# Side-chain swaps in a minibinder against a Phascolarctobacterium nucleotidyltransferase domain

A helical tyrosine stands out at this site, with hydrophobic residues, acids and arginines spread around it. The target is a nucleotidyltransferase domain-containing protein from Phascolarctobacterium, and the binder is a helical chain of 73 residues. All structures and changes in binding described here are predictions rather than measurements.

Target sequence: MRTNLQENQEIEKLKECIVKALNPTKIYLFGSFAEGKQKEDSDFDFYVVMQDNTDERMVSLTTKAYKAIMGIGNRAVDIIVNKEHRFNSRKNLNLTVENEVARKGVLVYGK

Starting binder: QSEEEIRRQKEQLIAIVKGLLSGNSEAIEAGERQFAAIENSPAFLRAVEAALESPELTEFQKRALKGHARSLQ

The two are predicted to dock like this:
Amino acid sequence: MRTNLQENQEIEKLKECIVKALNPTKIYLFGSFAEGKQKEDSDFDFYVVMQDNTDERMVSLTTKAYKAIMGIGNRAVDIIVNKEHRFNSRKNLNLTVENEVARKGVLVYGK
Amino acid sequence: QSEEEIRRQKEQLIAIVKGLLSGNSEAIEAGERQFAAIENSPAFLRAVEAALESPELTEFQKRALKGHARSLQ
Repeated sequence: MRTNLQENQEIEKLKECIVKALNPTKIYLFGSFAEGKQKEDSDFDFYVVMQDNTDERMVSLTTKAYKAIMGIGNRAVDIIVNKEHRFNSRKNLNLTVENEVARKGVLVYGK
Repeated sequence: QSEEEIRRQKEQLIAIVKGLLSGNSEAIEAGERQFAAIENSPAFLRAVEAALESPELTEFQKRALKGHARSLQ
């Protein structure tokens, strides 16, 4: 990942807001920023991994994530939220977003 | 996947997204139920594509809809 100071500050702020709202196990940055290919109009792409025992619906978690980042920065932000079993079951399948995240993503939160 | 069903679900998704992103807890809960009712429909992905092109949604609402759909993939 190759990012400038302003980009790093924006990523850190967005990550902090998502962590506060969802309490996820992991957050990956993926897409152009993770690969160091970002342009001036590139989106931030986050993949958020929740514990399997989370009792909230996926729709509710995704809504909370988007509301948490509302109004932060000027760059568009795309957020995918899934439970750990779904991430793990799909990360080794060809042509999935989970495969892209596992291969090229940057872990920005969690272990 | 009839064109009529795609159009109907597009209109539902527009209303759902507006309710989900409202400050009203009843509208949010209704949106969650309505989304769950159609998310496995054969027309769902094409209805999402149609809603993403609609001028009735703001850019933020479109991104949230896209995020919901990608989370289901």

The binder's helix 4 runs past the target's Tyr66 and the strand containing Asp78, while helices 1 and 2 meet the target's Val59. Each swap is made in the binder and judged against the template, meaning the best design so far.

## Ser71 to Ala

What happens when Ser71, late in helix 4, becomes Ala? The design ranks worse. The serine hydrogen-bonds to the backbone of target Val81, which alanine, lacking a hydroxyl, cannot do. A new backbone bond to target Arg86 apparently does not compensate, and binder Leu20 and Lys66 also lose contacts.

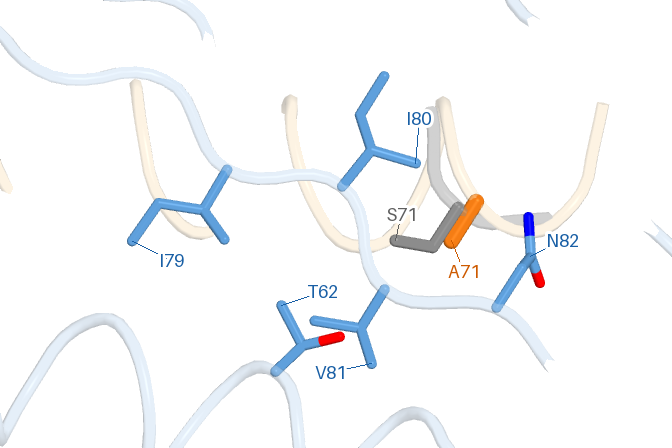
Ser71 to Ala near target Ile80, Val81 and Asn82, with the old side chain gray, the new one orange and target residues blue. Dashes in these pictures mark polar contacts in a single prediction; the discussion ignores those that don't recur across predictions.

## Arg63 to Met

How does Met fare in place of Arg63 in helix 4? Predicted binding is essentially unchanged. Salt bridges to target Asp43 and Asp78 disappear, but methionine keeps the contact with Ala76 and adds packing against Tyr66 and Val77. Binder Arg70 also replaces Lys66 as a partner for Asp78. These gains plausibly offset the losses, and the template keeps Arg63.

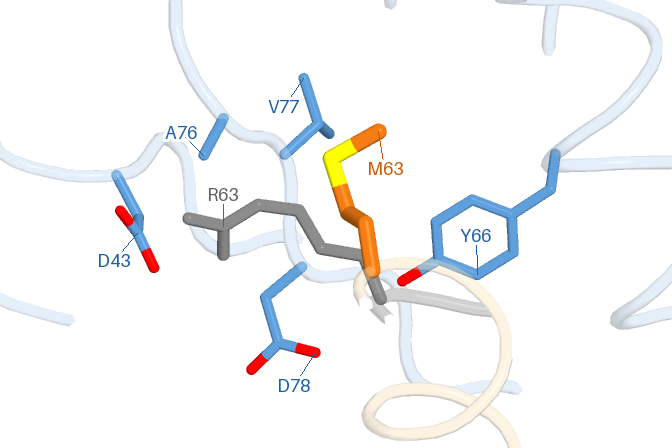
Arg63 to Met among target Asp43, Tyr66, Ala76, Val77 and Asp78.

## Arg63 to Ile

What about Ile at the same position? This swap is predicted to be severely damaging, and the binder has no reliable placement. Since methionine is tolerated, lost charge alone cannot explain it. Isoleucine is shorter and branches beside the backbone, so it may fit poorly where a flexible chain can lie.

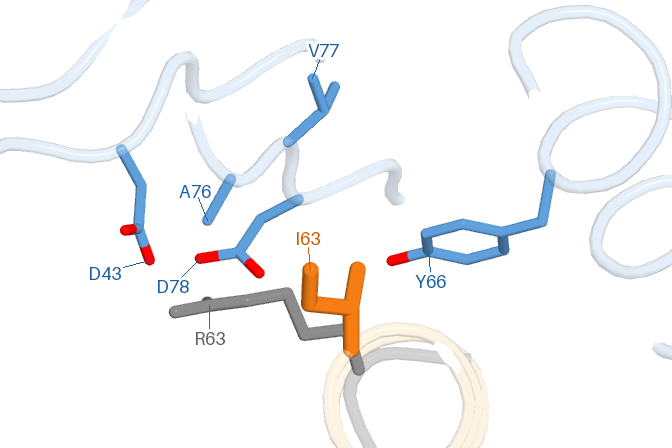
Arg63 to Ile beside target Tyr66, Ala76 and Asp78.

## Arg33 to Gln and Phe60 to Tyr

What follows from Arg33 to Gln in helix 2 together with Phe60 to Tyr in helix 4? The design ranks far worse, with no dependable model of the complex. In the template, Arg33 only grazes target Arg57, while Phe60 rests against target Tyr66 and Met70. A hydroxyl might be unwelcome on that hydrophobic patch, but either swap could be responsible.

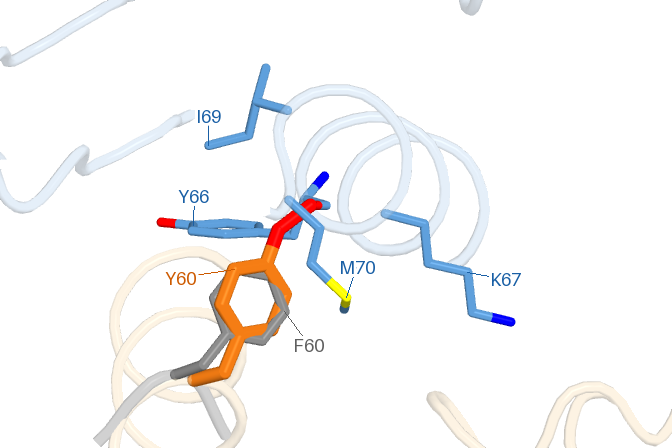
Phe60 to Tyr near target Tyr66, Ile69 and Met70.

## Phe60 to Arg

How does the binder respond to Phe60 to Arg alone? Predicted binding is sharply reduced, and its position becomes uncertain. A charged, flexible chain is probably a poor substitute for the flat, nonpolar ring against target Tyr66 and Met70.

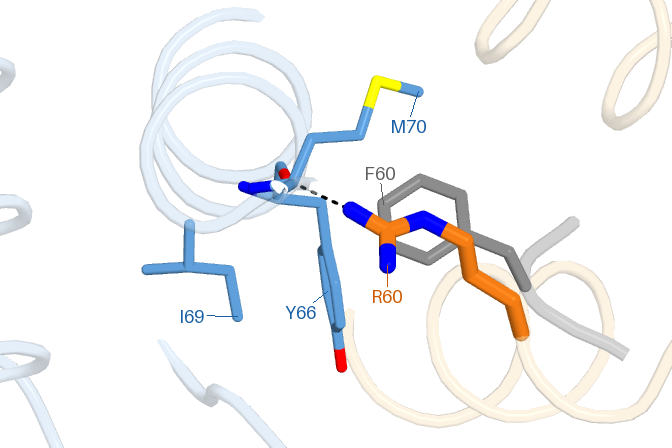
Phe60 to Arg near target Tyr66, Ile69 and Met70.

## Lys66 to Glu

What does reversing the charge of binder Lys66, in helix 4, do? It is predicted to weaken binding greatly, leaving no trustworthy arrangement. The lysine forms a salt bridge with target Asp78. The Met63 design loses that bridge without penalty, so repulsion between two acids is the likelier problem.

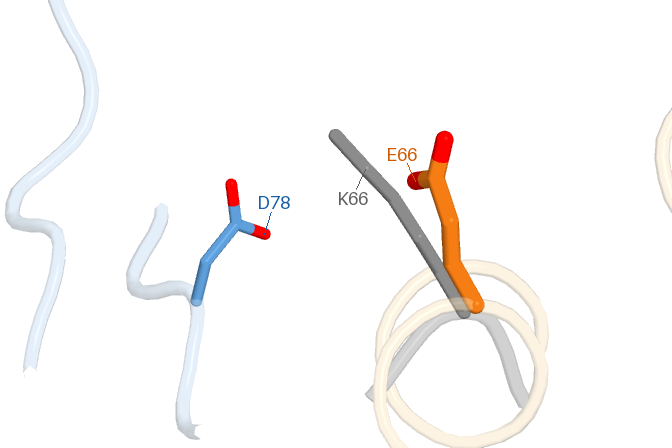
Binder Lys66 to Glu beside target Asp78.

## Gly67 to Leu

What is the effect of Leu in place of Gly67 in helix 4? The design is expected to be a much weaker binder, and the model cannot place it reliably. The glycine lightly brushes target Thr62, Tyr66 and Ile79. Having no side chain probably lets the helix sit close, whereas leucine would crowd it away.

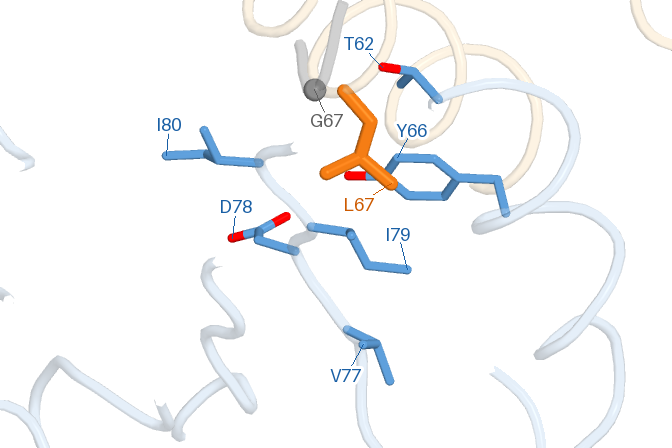
Gly67 to Leu, overlaid on the earlier design's pose, near target Thr62, Tyr66 and Ile79.

## Ser71 to Glu and Gln73 to Tyr

What comes of pairing Ser71 to Glu with Gln73 to Tyr at the binder's tip? The pair ranks far worse and yields no convincing complex. Glutamate cannot donate serine's hydrogen bond to the target's Val81 backbone. Gln73 binds target Arg86 through its own backbone, so the cost of tyrosine is less obvious. Neither effect is isolated.

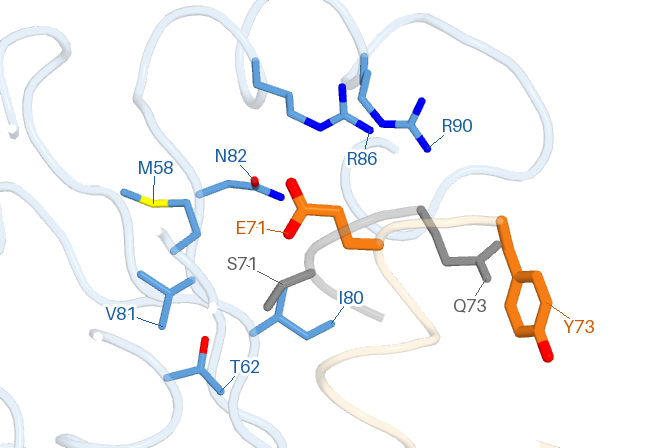
Ser71 to Glu and Gln73 to Tyr near target Val81, Asn82, Arg86 and Arg90.

## Leu20 to Tyr and Phe60 to Arg

How does Leu20 to Tyr, in helix 1, combine with Phe60 to Arg? Predicted binding is greatly reduced, with the docking left unresolved. The template's Leu20 lies against target Val59. Arg60 is already heavily penalized alone, so this says little about Tyr20 beyond its failure to rescue the design.

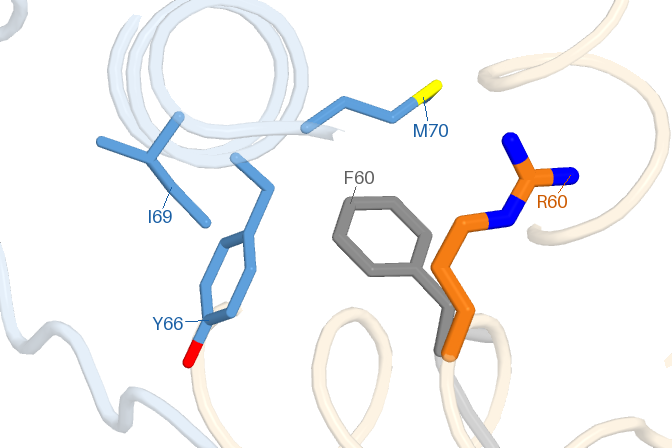
Phe60 to Arg, overlaid on the earlier design's pose, near target Tyr66, Ile69 and Met70.

## Glu32 to Tyr and Arg63 to Tyr

What if Glu32 in helix 2 and Arg63 both become Tyr? The combination is predicted to be highly damaging, and no binding mode is credible. The template's Glu32 touches target Val59 and hydrogen-bonds to Ser60, while Arg63 pairs with target Asp43 and Asp78. Stiff, neutral rings may suit neither spot, but their effects cannot be separated.

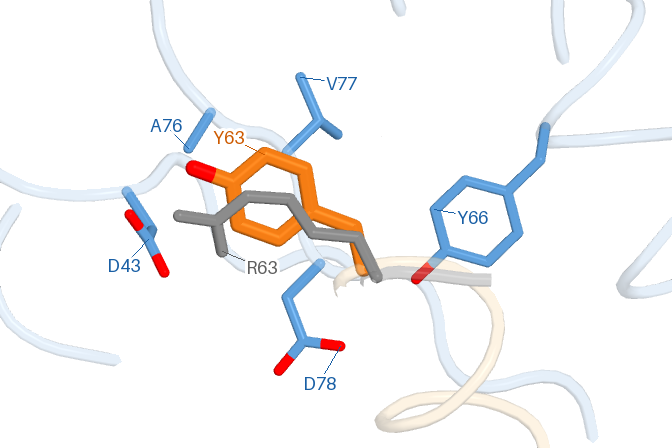
Arg63 to Tyr among target Asp43, Tyr66, Ala76 and Asp78.

## Lys66 to Arg and His68 to Tyr

What results from Lys66 to Arg with His68 to Tyr, both in helix 4? The design is expected to be a much stronger binder and becomes the template. Tyr68 gives up histidine's hydrogen bond to the target's Val59 backbone, but still nestles against Val59, Thr62 and Thr63 and hydrogen-bonds to Thr63. Arg66 has no lasting target contact, so the salt bridge to Asp78 is lost.

Elsewhere, binder Glu39 gains a salt bridge to target Arg57, and binder Leu20 a backbone bond to target Lys67. The larger ring may fill its space better, though neither swap is tested alone.

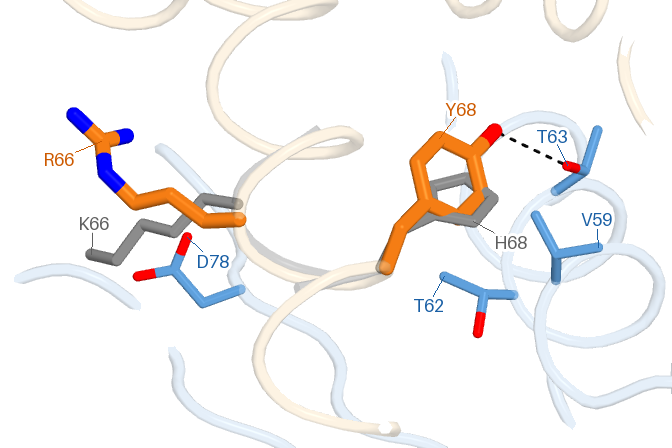
His68 to Tyr and Lys66 to Arg with target Val59, Thr62, Thr63 and Asp78.

## Ala36 to Ser and Glu39 to Asp

How do Ala36 to Ser in helix 2 and Glu39 to Asp in the following loop fare? Together they rank far worse. Ser36 adds a hydrogen bond to target Arg57, which alanine only skims, but Asp39 loses the salt bridge to it. Binder Ser71 also loses its backbone bond to target Asn82. The shorter acid may not reach, although Ser36 could share the blame.

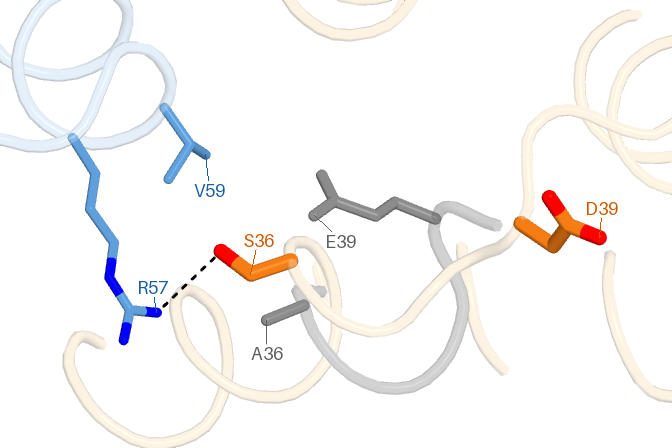
Ala36 to Ser and Glu39 to Asp near target Arg57 and Val59.

## Arg63 to Leu and Gln73 to Trp

What happens with Arg63 to Leu plus Gln73 to Trp? Predicted binding is reduced. Leucine keeps the backbone bond to target Tyr66 and the packing on Ala76, but has neither arginine's salt bridges nor methionine's extra packing. Trp73 retains a backbone bond to target Arg90 and loses the one to Arg86. Binder Arg66 picks up target Asp78, apparently too little to offset the combined losses.

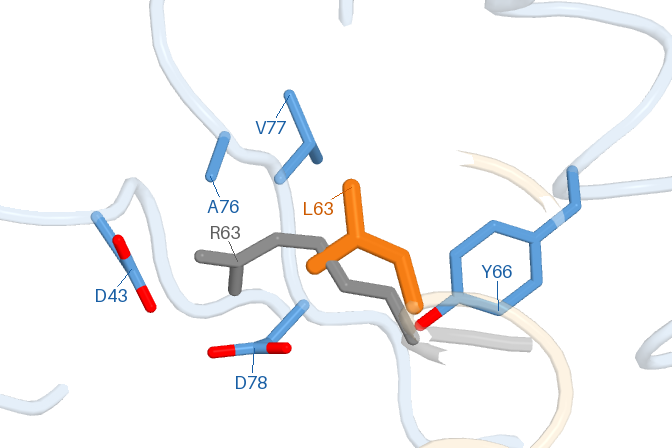
Arg63 to Leu among target Asp43, Tyr66, Ala76 and Asp78.

## Glu32 to Asp

What does shortening Glu32 to Asp do? The swap is predicted to be advantageous, and this design becomes the template. The acid leaves target Val59 and Ser60 to lie against Arg57 and form a salt bridge. That second acid on Arg57 seems to outweigh the lost contacts, which include backbone bonds from binder Leu20 and Ser71.

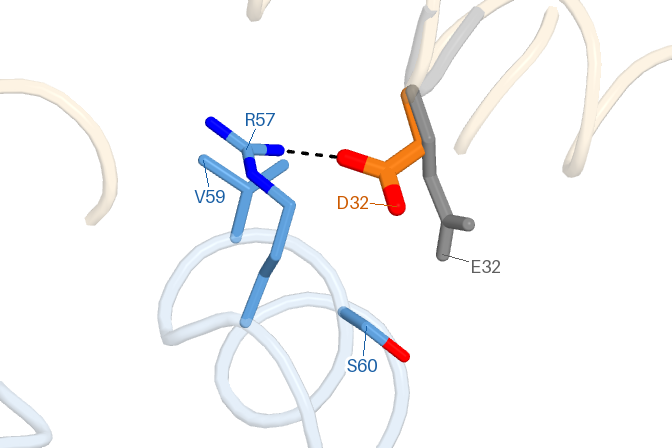
Glu32 to Asp near target Arg57, Val59 and Ser60.

## Glu39 to Gln

What is the effect of Gln in place of the loop's Glu39? It is predicted to weaken binding substantially. The salt bridge to target Arg57 dwindles to a faint touch, and binder Ser22 loses a backbone bond to target Lys67. Glutamine has glutamate's length without its charge. Taken with the Asp39 design, this suggests the position needs both.

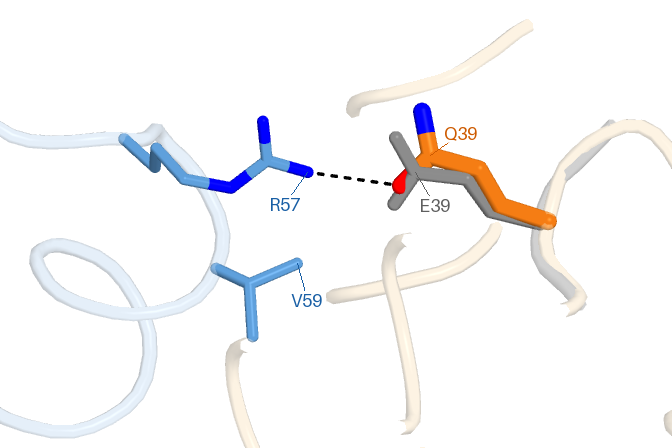
Glu39 to Gln near target Arg57 and Val59.

## Glu59 to Pro

How does Pro fare in place of binder Glu59 in helix 4? It is predicted to be tolerated, ranking about level with the template, which keeps Glu59. Neither residue holds a steady target contact. Proline often disrupts helices, but is probably accommodated here near the helix's start.

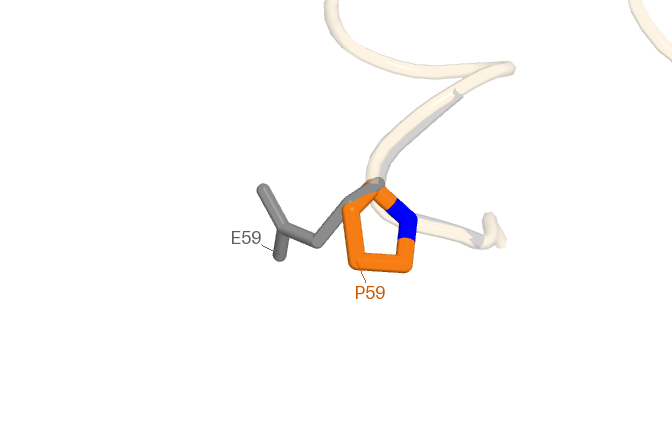
Binder Glu59 to Pro, with no target residue close enough to draw.

## The resulting design

The best design carries Glu32 to Asp, Lys66 to Arg and His68 to Tyr. It ranks far better than the start, and its interface is predicted with confidence.

Final binder: QSEEEIRRQKEQLIAIVKGLLSGNSEAIEAGDRQFAAIENSPAFLRAVEAALESPELTEFQKRALRGYARSLQ

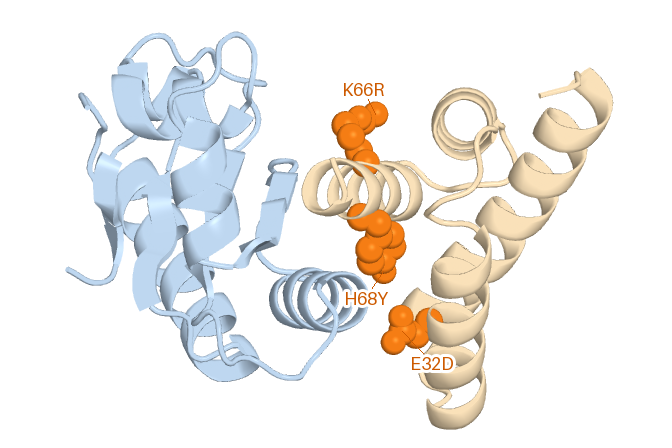
The final complex, with the target pale blue, the binder pale orange and side chains that differ from the start as orange spheres.

## What this target wants

The predictions favor a closely seated helix 4, with Phe60 and Ala64 against target Tyr66, Gly67 leaving room, and Tyr68 against target Val59, Thr62 and Thr63. Binder position 63 suits a long, unbranched chain, either arginine for the target's aspartates or methionine for packing. Hydrophobic Leu20 and Phe35 cover target Val59, while two acids, the short Asp32 and the longer Glu39, hold target Arg57.

The predictions disfavor arginine at binder position 60, isoleucine at 63, an acid at 66, bulk at 67, and a neutral or probably a shortened side chain at 39. They also prefer serine to alanine at 71, although its hydrogen bond is not among the final design's steady contacts.